Researcher: This site on a response regulator receiver protein mixes exposed hydrophobic side chains with charged ones, so a binder has to cover greasy surface while accommodating charges that prefer water.

The target is: MNKVLVVDDSLTDRKVVSAYLEQAGLTVLDASSAEEAMDKLTQYQPSLIVLDVVMGGKSGFEMCRTLKAEQSTKPIPIILCSSKSTEADKMWGNVVGADAYLTKPVNRDELINKVKQLINR

The starting minibinder, 77 residues long, is: QTYTRQDLKNIIEESKRFLKEPGPTEEEYEKIYVKQAKVYLYFQKRLDPGDKEGIRLLDELLDLGLAIFDQYVEKFR

Predicted structure:
Amino acid sequence: MNKVLVVDDSLTDRKVVSAYLEQAGLTVLDASSAEEAMDKLTQYQPSLIVLDVVMGGKSGFEMCRTLKAEQSTKPIPIILCSSKSTEADKMWGNVVGADAYLTKPVNRDELINKVKQLINR
Amino acid sequence: QTYTRQDLKNIIEESKRFLKEPGPTEEEYEKIYVKQAKVYLYFQKRLDPGDKEGIRLLDELLDLGLAIFDQYVEKFR
């Protein structure tokens, strides 16, 4: 059973992404912060993480770096999502090891295609 | 574009000063943020795995880049 962890401190953005994933038949776990997400990762092993970059507290870049450095979470694909999507932001996504970078507002088909591509690789 | 070991050390020192100084503009944040990423990616692809000092400097640059990003978000989001 494929679970996707959605991490975003914006309730609206988190609900939109979660709804798109559920409509595609995926089971969704939600987190409103990096800290909540890390707690859930001690209990669940999602097949993929959709991770907001601009968050209060620990950023999505920092969370991504942490997850890619740890043996238990390194294999999990990470899609970064952000309204900040300049060339430099995408370079920083690469620096921290993200598997994809999507611009907000999130396009449903683009999200679902990328999720399925990364889960099935 | 090529960078030297001194360039890596220089951006590290610039990043440390940037974090200590009050009042950077959004443009100043963007400029250092771009340069940090370019220098990091340049050396990530080229450092010998046995170059312990170079690896330490890259790790330090990454920490500083994330810290500067956090300041930017706090100030301008």
């Amino acid at each position: 059973m494929n679970k996707v962890l959605v991490v975003d401190d914006s309730l609206t953005d988190r609900k939109v992404v979660s709804a798109y994933l559920e409509q595609a038949g995926l089971t969704v776990l939600d987190a409103s912060s990096a800290e909540e997400a890390m707690d859930k990762l001690t209990q669940y092993q999602p097949s993929l993480i959709v991770l907001d970059v601009v968050m209060g507290g620990k950023s999505g870049f920092e969370m991504c770096r942490t997850l890619k450095a740890e043996q238990s979470t390194k294999p999990i694909p990470i899609i970064l999502c952000s309204s900040k999507s300049t060339e430099a932001d995408k370079m920083w996504g690469n620096v921290v090891g993200a598997d994809a970078y999507l611009t907000k507002p999130v396009n449903r088909d683009e999200l679902i295609n990328k999720v399925k591509q990364l889960i099935n690789r | 574009q090529t960078y030297t070991r001194q360039d890596l050390k220089n951006i590290i020192e610039e990043s440390k000063r940037f974090l200590k100084e009050p009042g950077p503009t959004e443009e100043e944040y963007e400029k250092i943020y771009v340069k940090q990423a370019k220098v990091y990616l340049y050396f990530q692809k080229r450092l010998d795995p046995g170059d312990k000092e170079g690896i330490r400097l890259l790790d330090e640059l990454l920490d500083l880049g994330l810290a500067i990003f956090d300041q930017y978000v706090e100030k301008f989001r």

Modeller: The structures and effects on binding are computed, so treat them as plausible estimates rather than measurements. The binder's second helix lies against the target's Met91, Trp92 and Val95, and its third against the target's Phe61 and Arg65.

Researcher: What does Tyr40Trp do in the binder's second helix?

Modeller: It scores level with the start, which remains the current lead. Either ring rests against the target's Val95, and the larger indole finds no new partner.

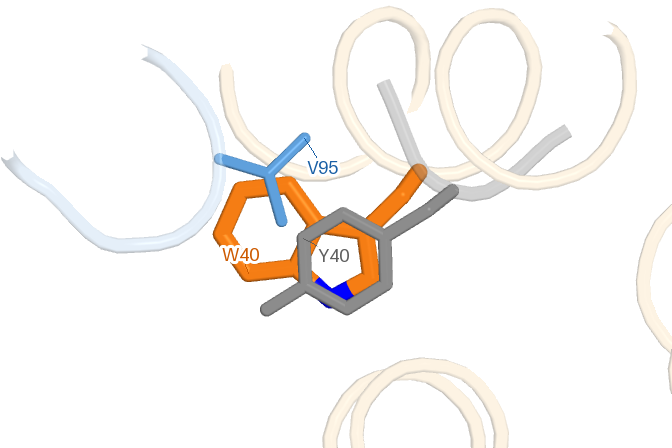
Tyr40Trp beside Val95, with the old side chain gray, the new one orange and target residues blue. Each close-up shows one of several predicted models, with close polar atoms joined by dashes; the discussion ignores those that don't recur across predictions.

Researcher: And Asp63Glu, in the third helix?

Modeller: It is predicted to be harmless, but brings no gain and is not kept. Both acids form a salt bridge with the target's Arg65, so the extra reach seems unnecessary.

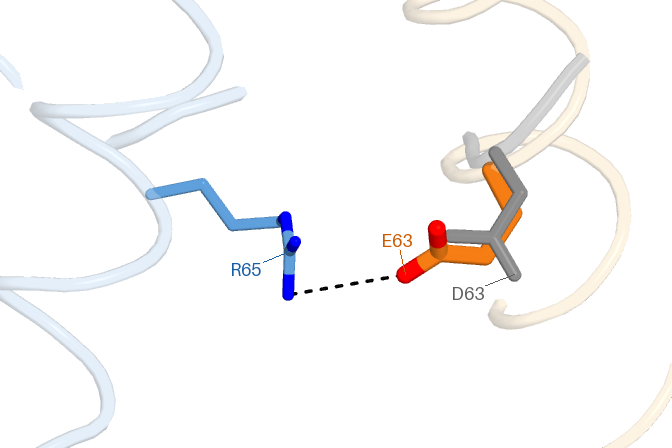
Asp63Glu with the target's Arg65.

Researcher: What about Gln36Tyr, in the second helix?

Modeller: That design scores far below the current lead. Tyrosine touches the target's Trp92, as glutamine does. Elsewhere, the binder's Leu66 gains contact with that tryptophan and its Asp70 hydrogen-bonds to the target's Ser59, so the contacts do not explain the drop.

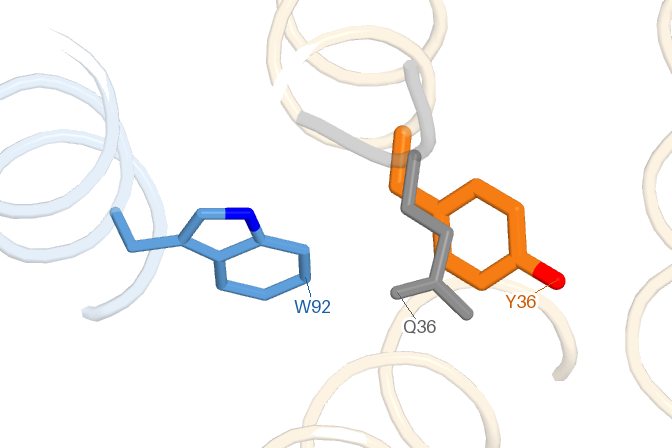
Gln36Tyr with the target's Trp92.

Researcher: How does Ala37Glu fare next door?

Modeller: It is predicted to impair binding severely. Alanine's methyl group nestles against the target's Met91 and Trp92, whereas the glutamate cannot be placed reliably. A longer, charged side chain probably fits poorly in that hydrophobic spot.

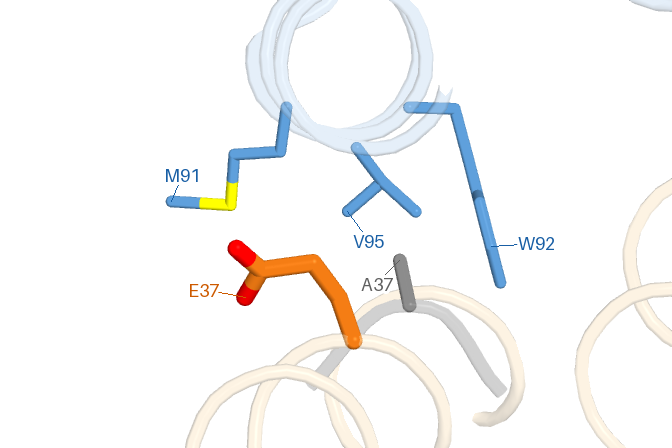
Ala37Glu with the target's Met91, Trp92 and Val95.

Researcher: And Gln36Phe?

Modeller: It scores below the current lead, although contact with the target's Trp92 persists. Since both aromatic replacements lose ground, a rigid ring may suit this position less than flexible, polar glutamine, which stays.

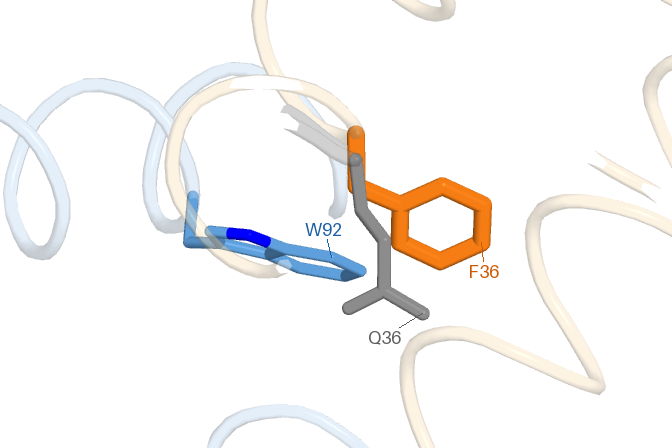
Gln36Phe with the target's Trp92.

Researcher: What happens with Tyr40Phe?

Modeller: This substitution is predicted to be helpful, and the design becomes the current lead. The ring still meets the target's Val95, and shedding the hydroxyl may suit that nonpolar neighbour. The gain comes even though the binder's Glu30 and Tyr72 lose touch with the target's Lys84, and the binder's Arg77 with the target's Val54.

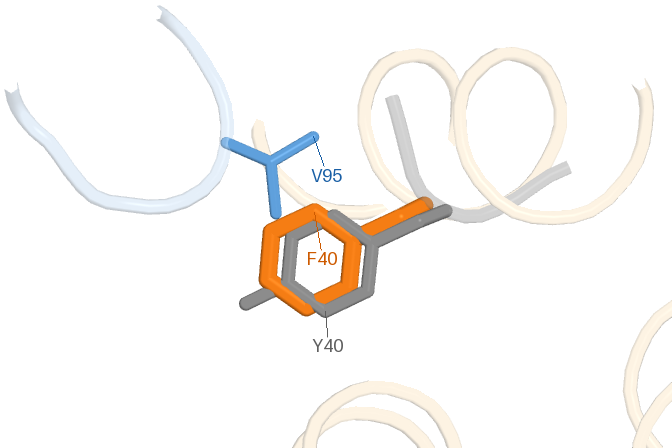
Tyr40Phe with the target's Val95.

Researcher: And Phe40Ala at the same position?

Modeller: It scores above the phenylalanine design and is carried forward. Alanine still reaches the target's Val95. The binder's Gln44 now hydrogen-bonds to the target backbone at Asn94 and Val95, and the binder's Asp59 gains a backbone hydrogen bond with the target's Arg65. Removing the ring perhaps lets the surfaces settle closer.

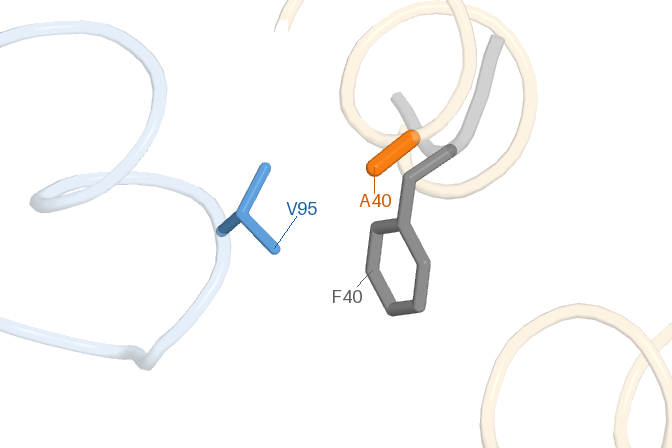
Phe40Ala with the target's Val95.

Researcher: What does Phe69Arg do in the third helix?

Modeller: It is predicted to be very harmful. Phenylalanine lies against the target's Val53, Ser59 and Phe61; of these, arginine keeps only Phe61. It forms a salt bridge with the target's Asp89, but the binder's Tyr33 loses its hold on that acid. The new pairing apparently cannot replace the ring's packing.

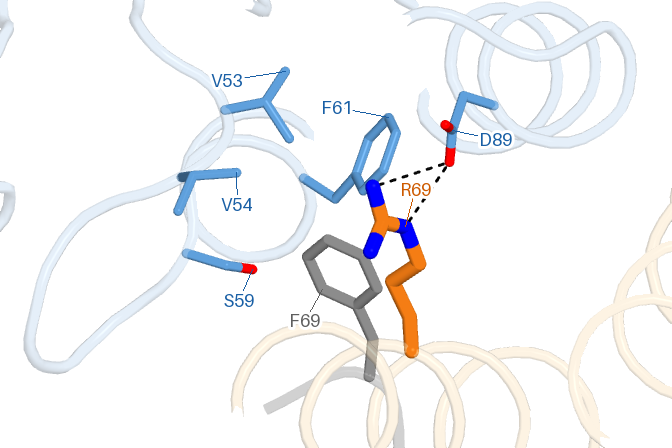
Phe69Arg with the target's Val53, Val54, Ser59, Phe61 and Asp89.

Researcher: And the opposite charge, Phe69Glu?

Modeller: That also scores far below the current lead. Glutamate pairs with the target's Lys84 and touches its Phe61, but gives up Val53 and Ser59, while the binder's Val73 leaves the target's Val54. Both charges fare badly despite finding partners, suggesting that this patch prefers a hydrophobic ring. Phe69 stays.

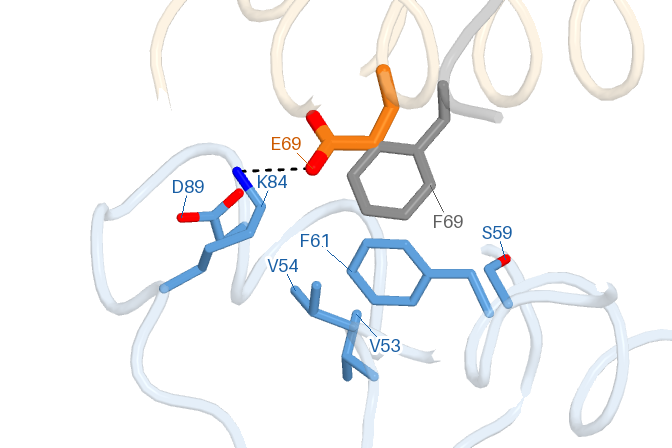
Phe69Glu with the target's Val53, Val54, Ser59, Phe61, Lys84 and Asp89.

Researcher: How about Leu41Val, in the second helix?

Modeller: Predicted binding is about unchanged, so leucine stays. It touches the target's Met91, Asn94 and Val95. The shorter valine misses Asn94 but keeps the hydrophobic partners, which may be enough.

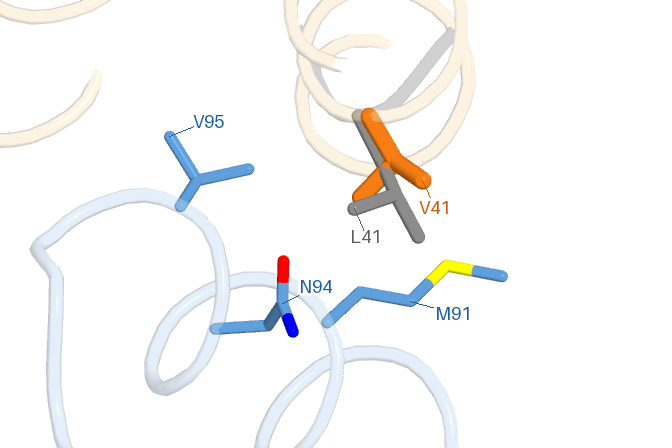
Leu41Val with the target's Met91, Asn94 and Val95.

Researcher: What comes of Asp63Leu?

Modeller: It is predicted to be harmless, and the current lead stands. The salt bridge to the target's Arg65 gives way to packing against that arginine, which also loses its backbone hydrogen bond with the binder's Asp59. Nonpolar contact may make up the difference.

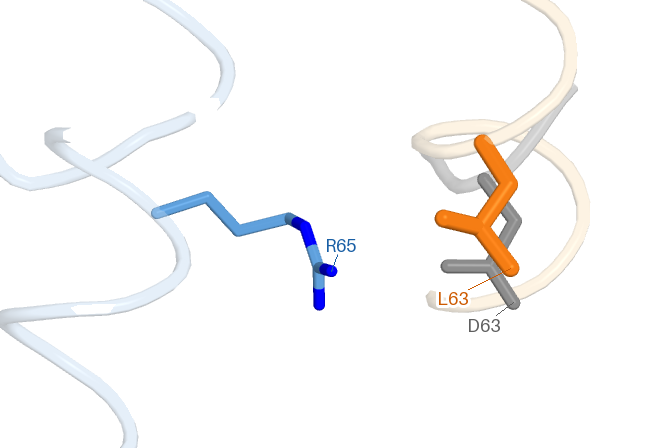
Asp63Leu with the target's Arg65.

Researcher: And Tyr33Arg, in the second helix?

Modeller: It is predicted to improve binding and joins the current lead. Arginine preserves tyrosine's contacts with the target's Ala88 and Trp92, including the backbone hydrogen bond with the latter, and turns the hydrogen bond to the target's Asp89 into a salt bridge. That charge pairing plausibly helps, though other contacts shift too. For example, the binder's Glu30 gains hydrogen bonds to the target's Thr86 and the backbone of Glu87, while approaching Glu87's like charge, and the binder's Leu41 leaves the target's Met91.

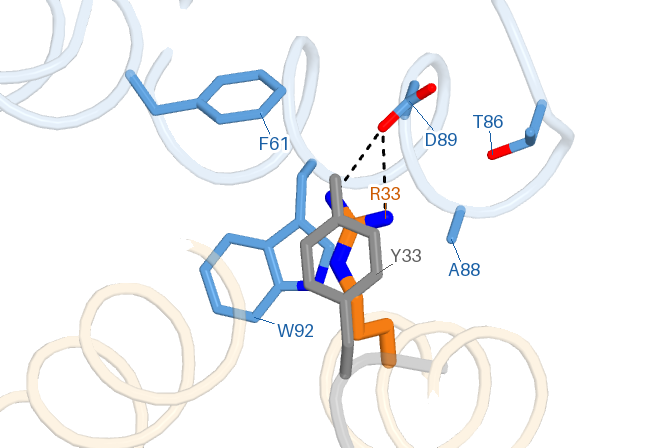
Tyr33Arg with the target's Phe61, Thr86, Ala88, Asp89 and Trp92.

Researcher: What does Leu41Ile change?

Modeller: The design scores on a par with the current lead and is not adopted. Isoleucine keeps leucine's contact with the target's Val95 but not Asn94, again suggesting that touching the asparagine matters little.

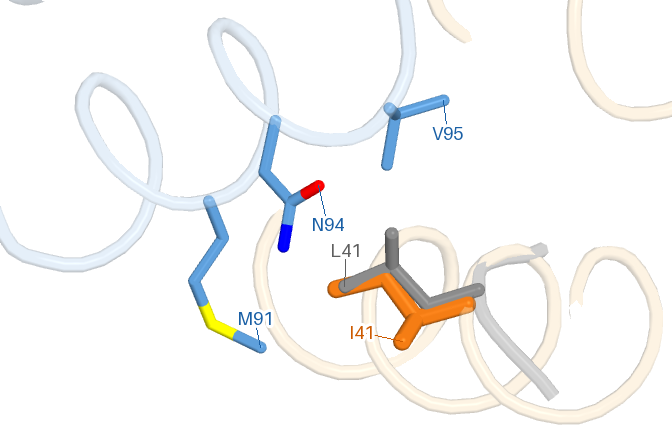
Leu41Ile with the target's Met91, Asn94 and Val95.

Researcher: And Lys38Leu, a helical turn away?

Modeller: It is predicted to be neutral, so lysine remains. Both side chains lean on the target's Met91, where lysine's hydrocarbon stem presumably serves as well as leucine.

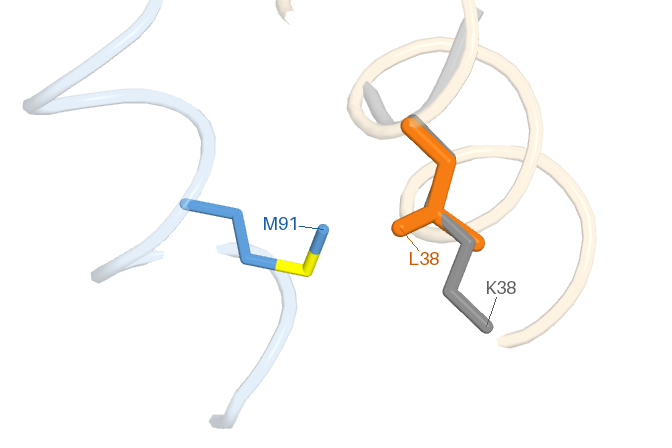
Lys38Leu with the target's Met91.

Researcher: How does Leu62Gln fare in the third helix?

Modeller: It scores about the same and is set aside. Leucine lies against the target's Arg65 and Val95; glutamine still touches the valine and hydrogen-bonds to the arginine, apparently an even trade.

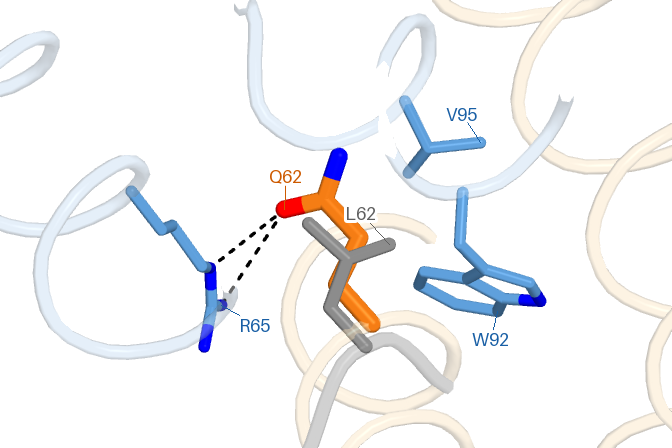
Leu62Gln with the target's Arg65, Trp92 and Val95.

Researcher: What about Leu41Trp?

Modeller: It is predicted to be harmless, without displacing the current lead. Tryptophan meets the target's Asn94 and Val95 as leucine does. The binder's Leu62 swaps the target's Val95 for Trp92, and the binder's Tyr72 regains the target's Lys84. Position 41 seems tolerant of size.

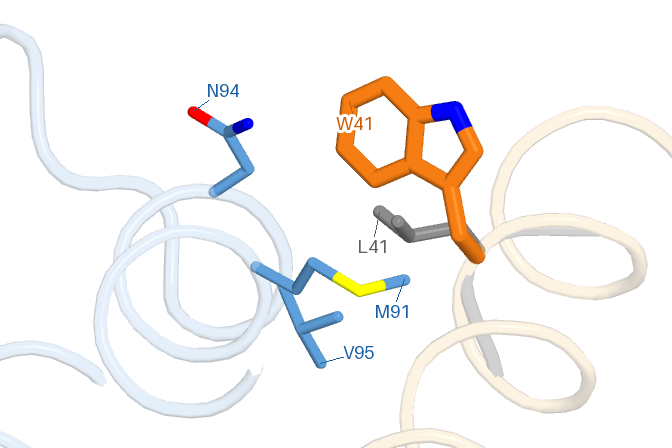
Leu41Trp with the target's Met91, Asn94 and Val95.

Researcher: Which design ranks highest overall?

Modeller: The one carrying Tyr33Arg and Tyr40Ala, the latter by way of phenylalanine. It scores far above the start, and its interface is predicted with confidence.

Its sequence is: QTYTRQDLKNIIEESKRFLKEPGPTEEEYEKIRVKQAKVALYFQKRLDPGDKEGIRLLDELLDLGLAIFDQYVEKFR

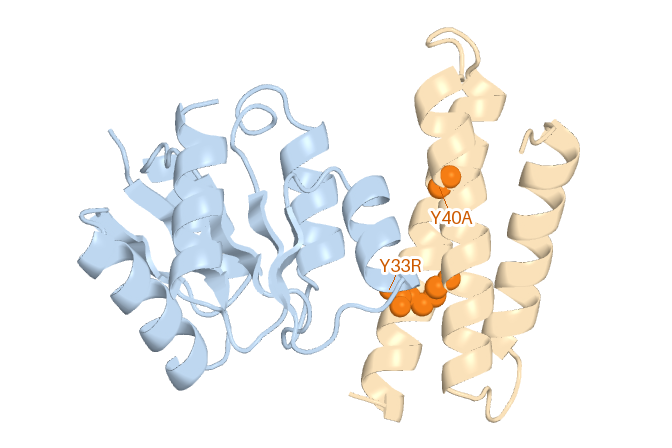
The whole complex, with the target pale blue, the binder pale orange and the Tyr33Arg and Tyr40Ala side chains as orange spheres.

Researcher: So what does this target want from a binder?

Modeller: The predictions favor a small side chain at binder position 37, against the target's Met91 and Trp92, and phenylalanine at 69, against the target's Val53, Ser59 and Phe61. They prefer alanine to an aromatic ring at 40, beside the target's Val95, and arginine to tyrosine at 33, where it can pair with the target's Asp89.

Other binder positions look more forgiving: 41 accepts hydrophobic side chains of various sizes, while 38, 62 and 63 tolerate both the polar and the nonpolar residues tried. The substitutions to avoid, by these predictions, are glutamate at 37, aromatic rings in place of Gln36, and either charge at 69, even when it offers a salt bridge.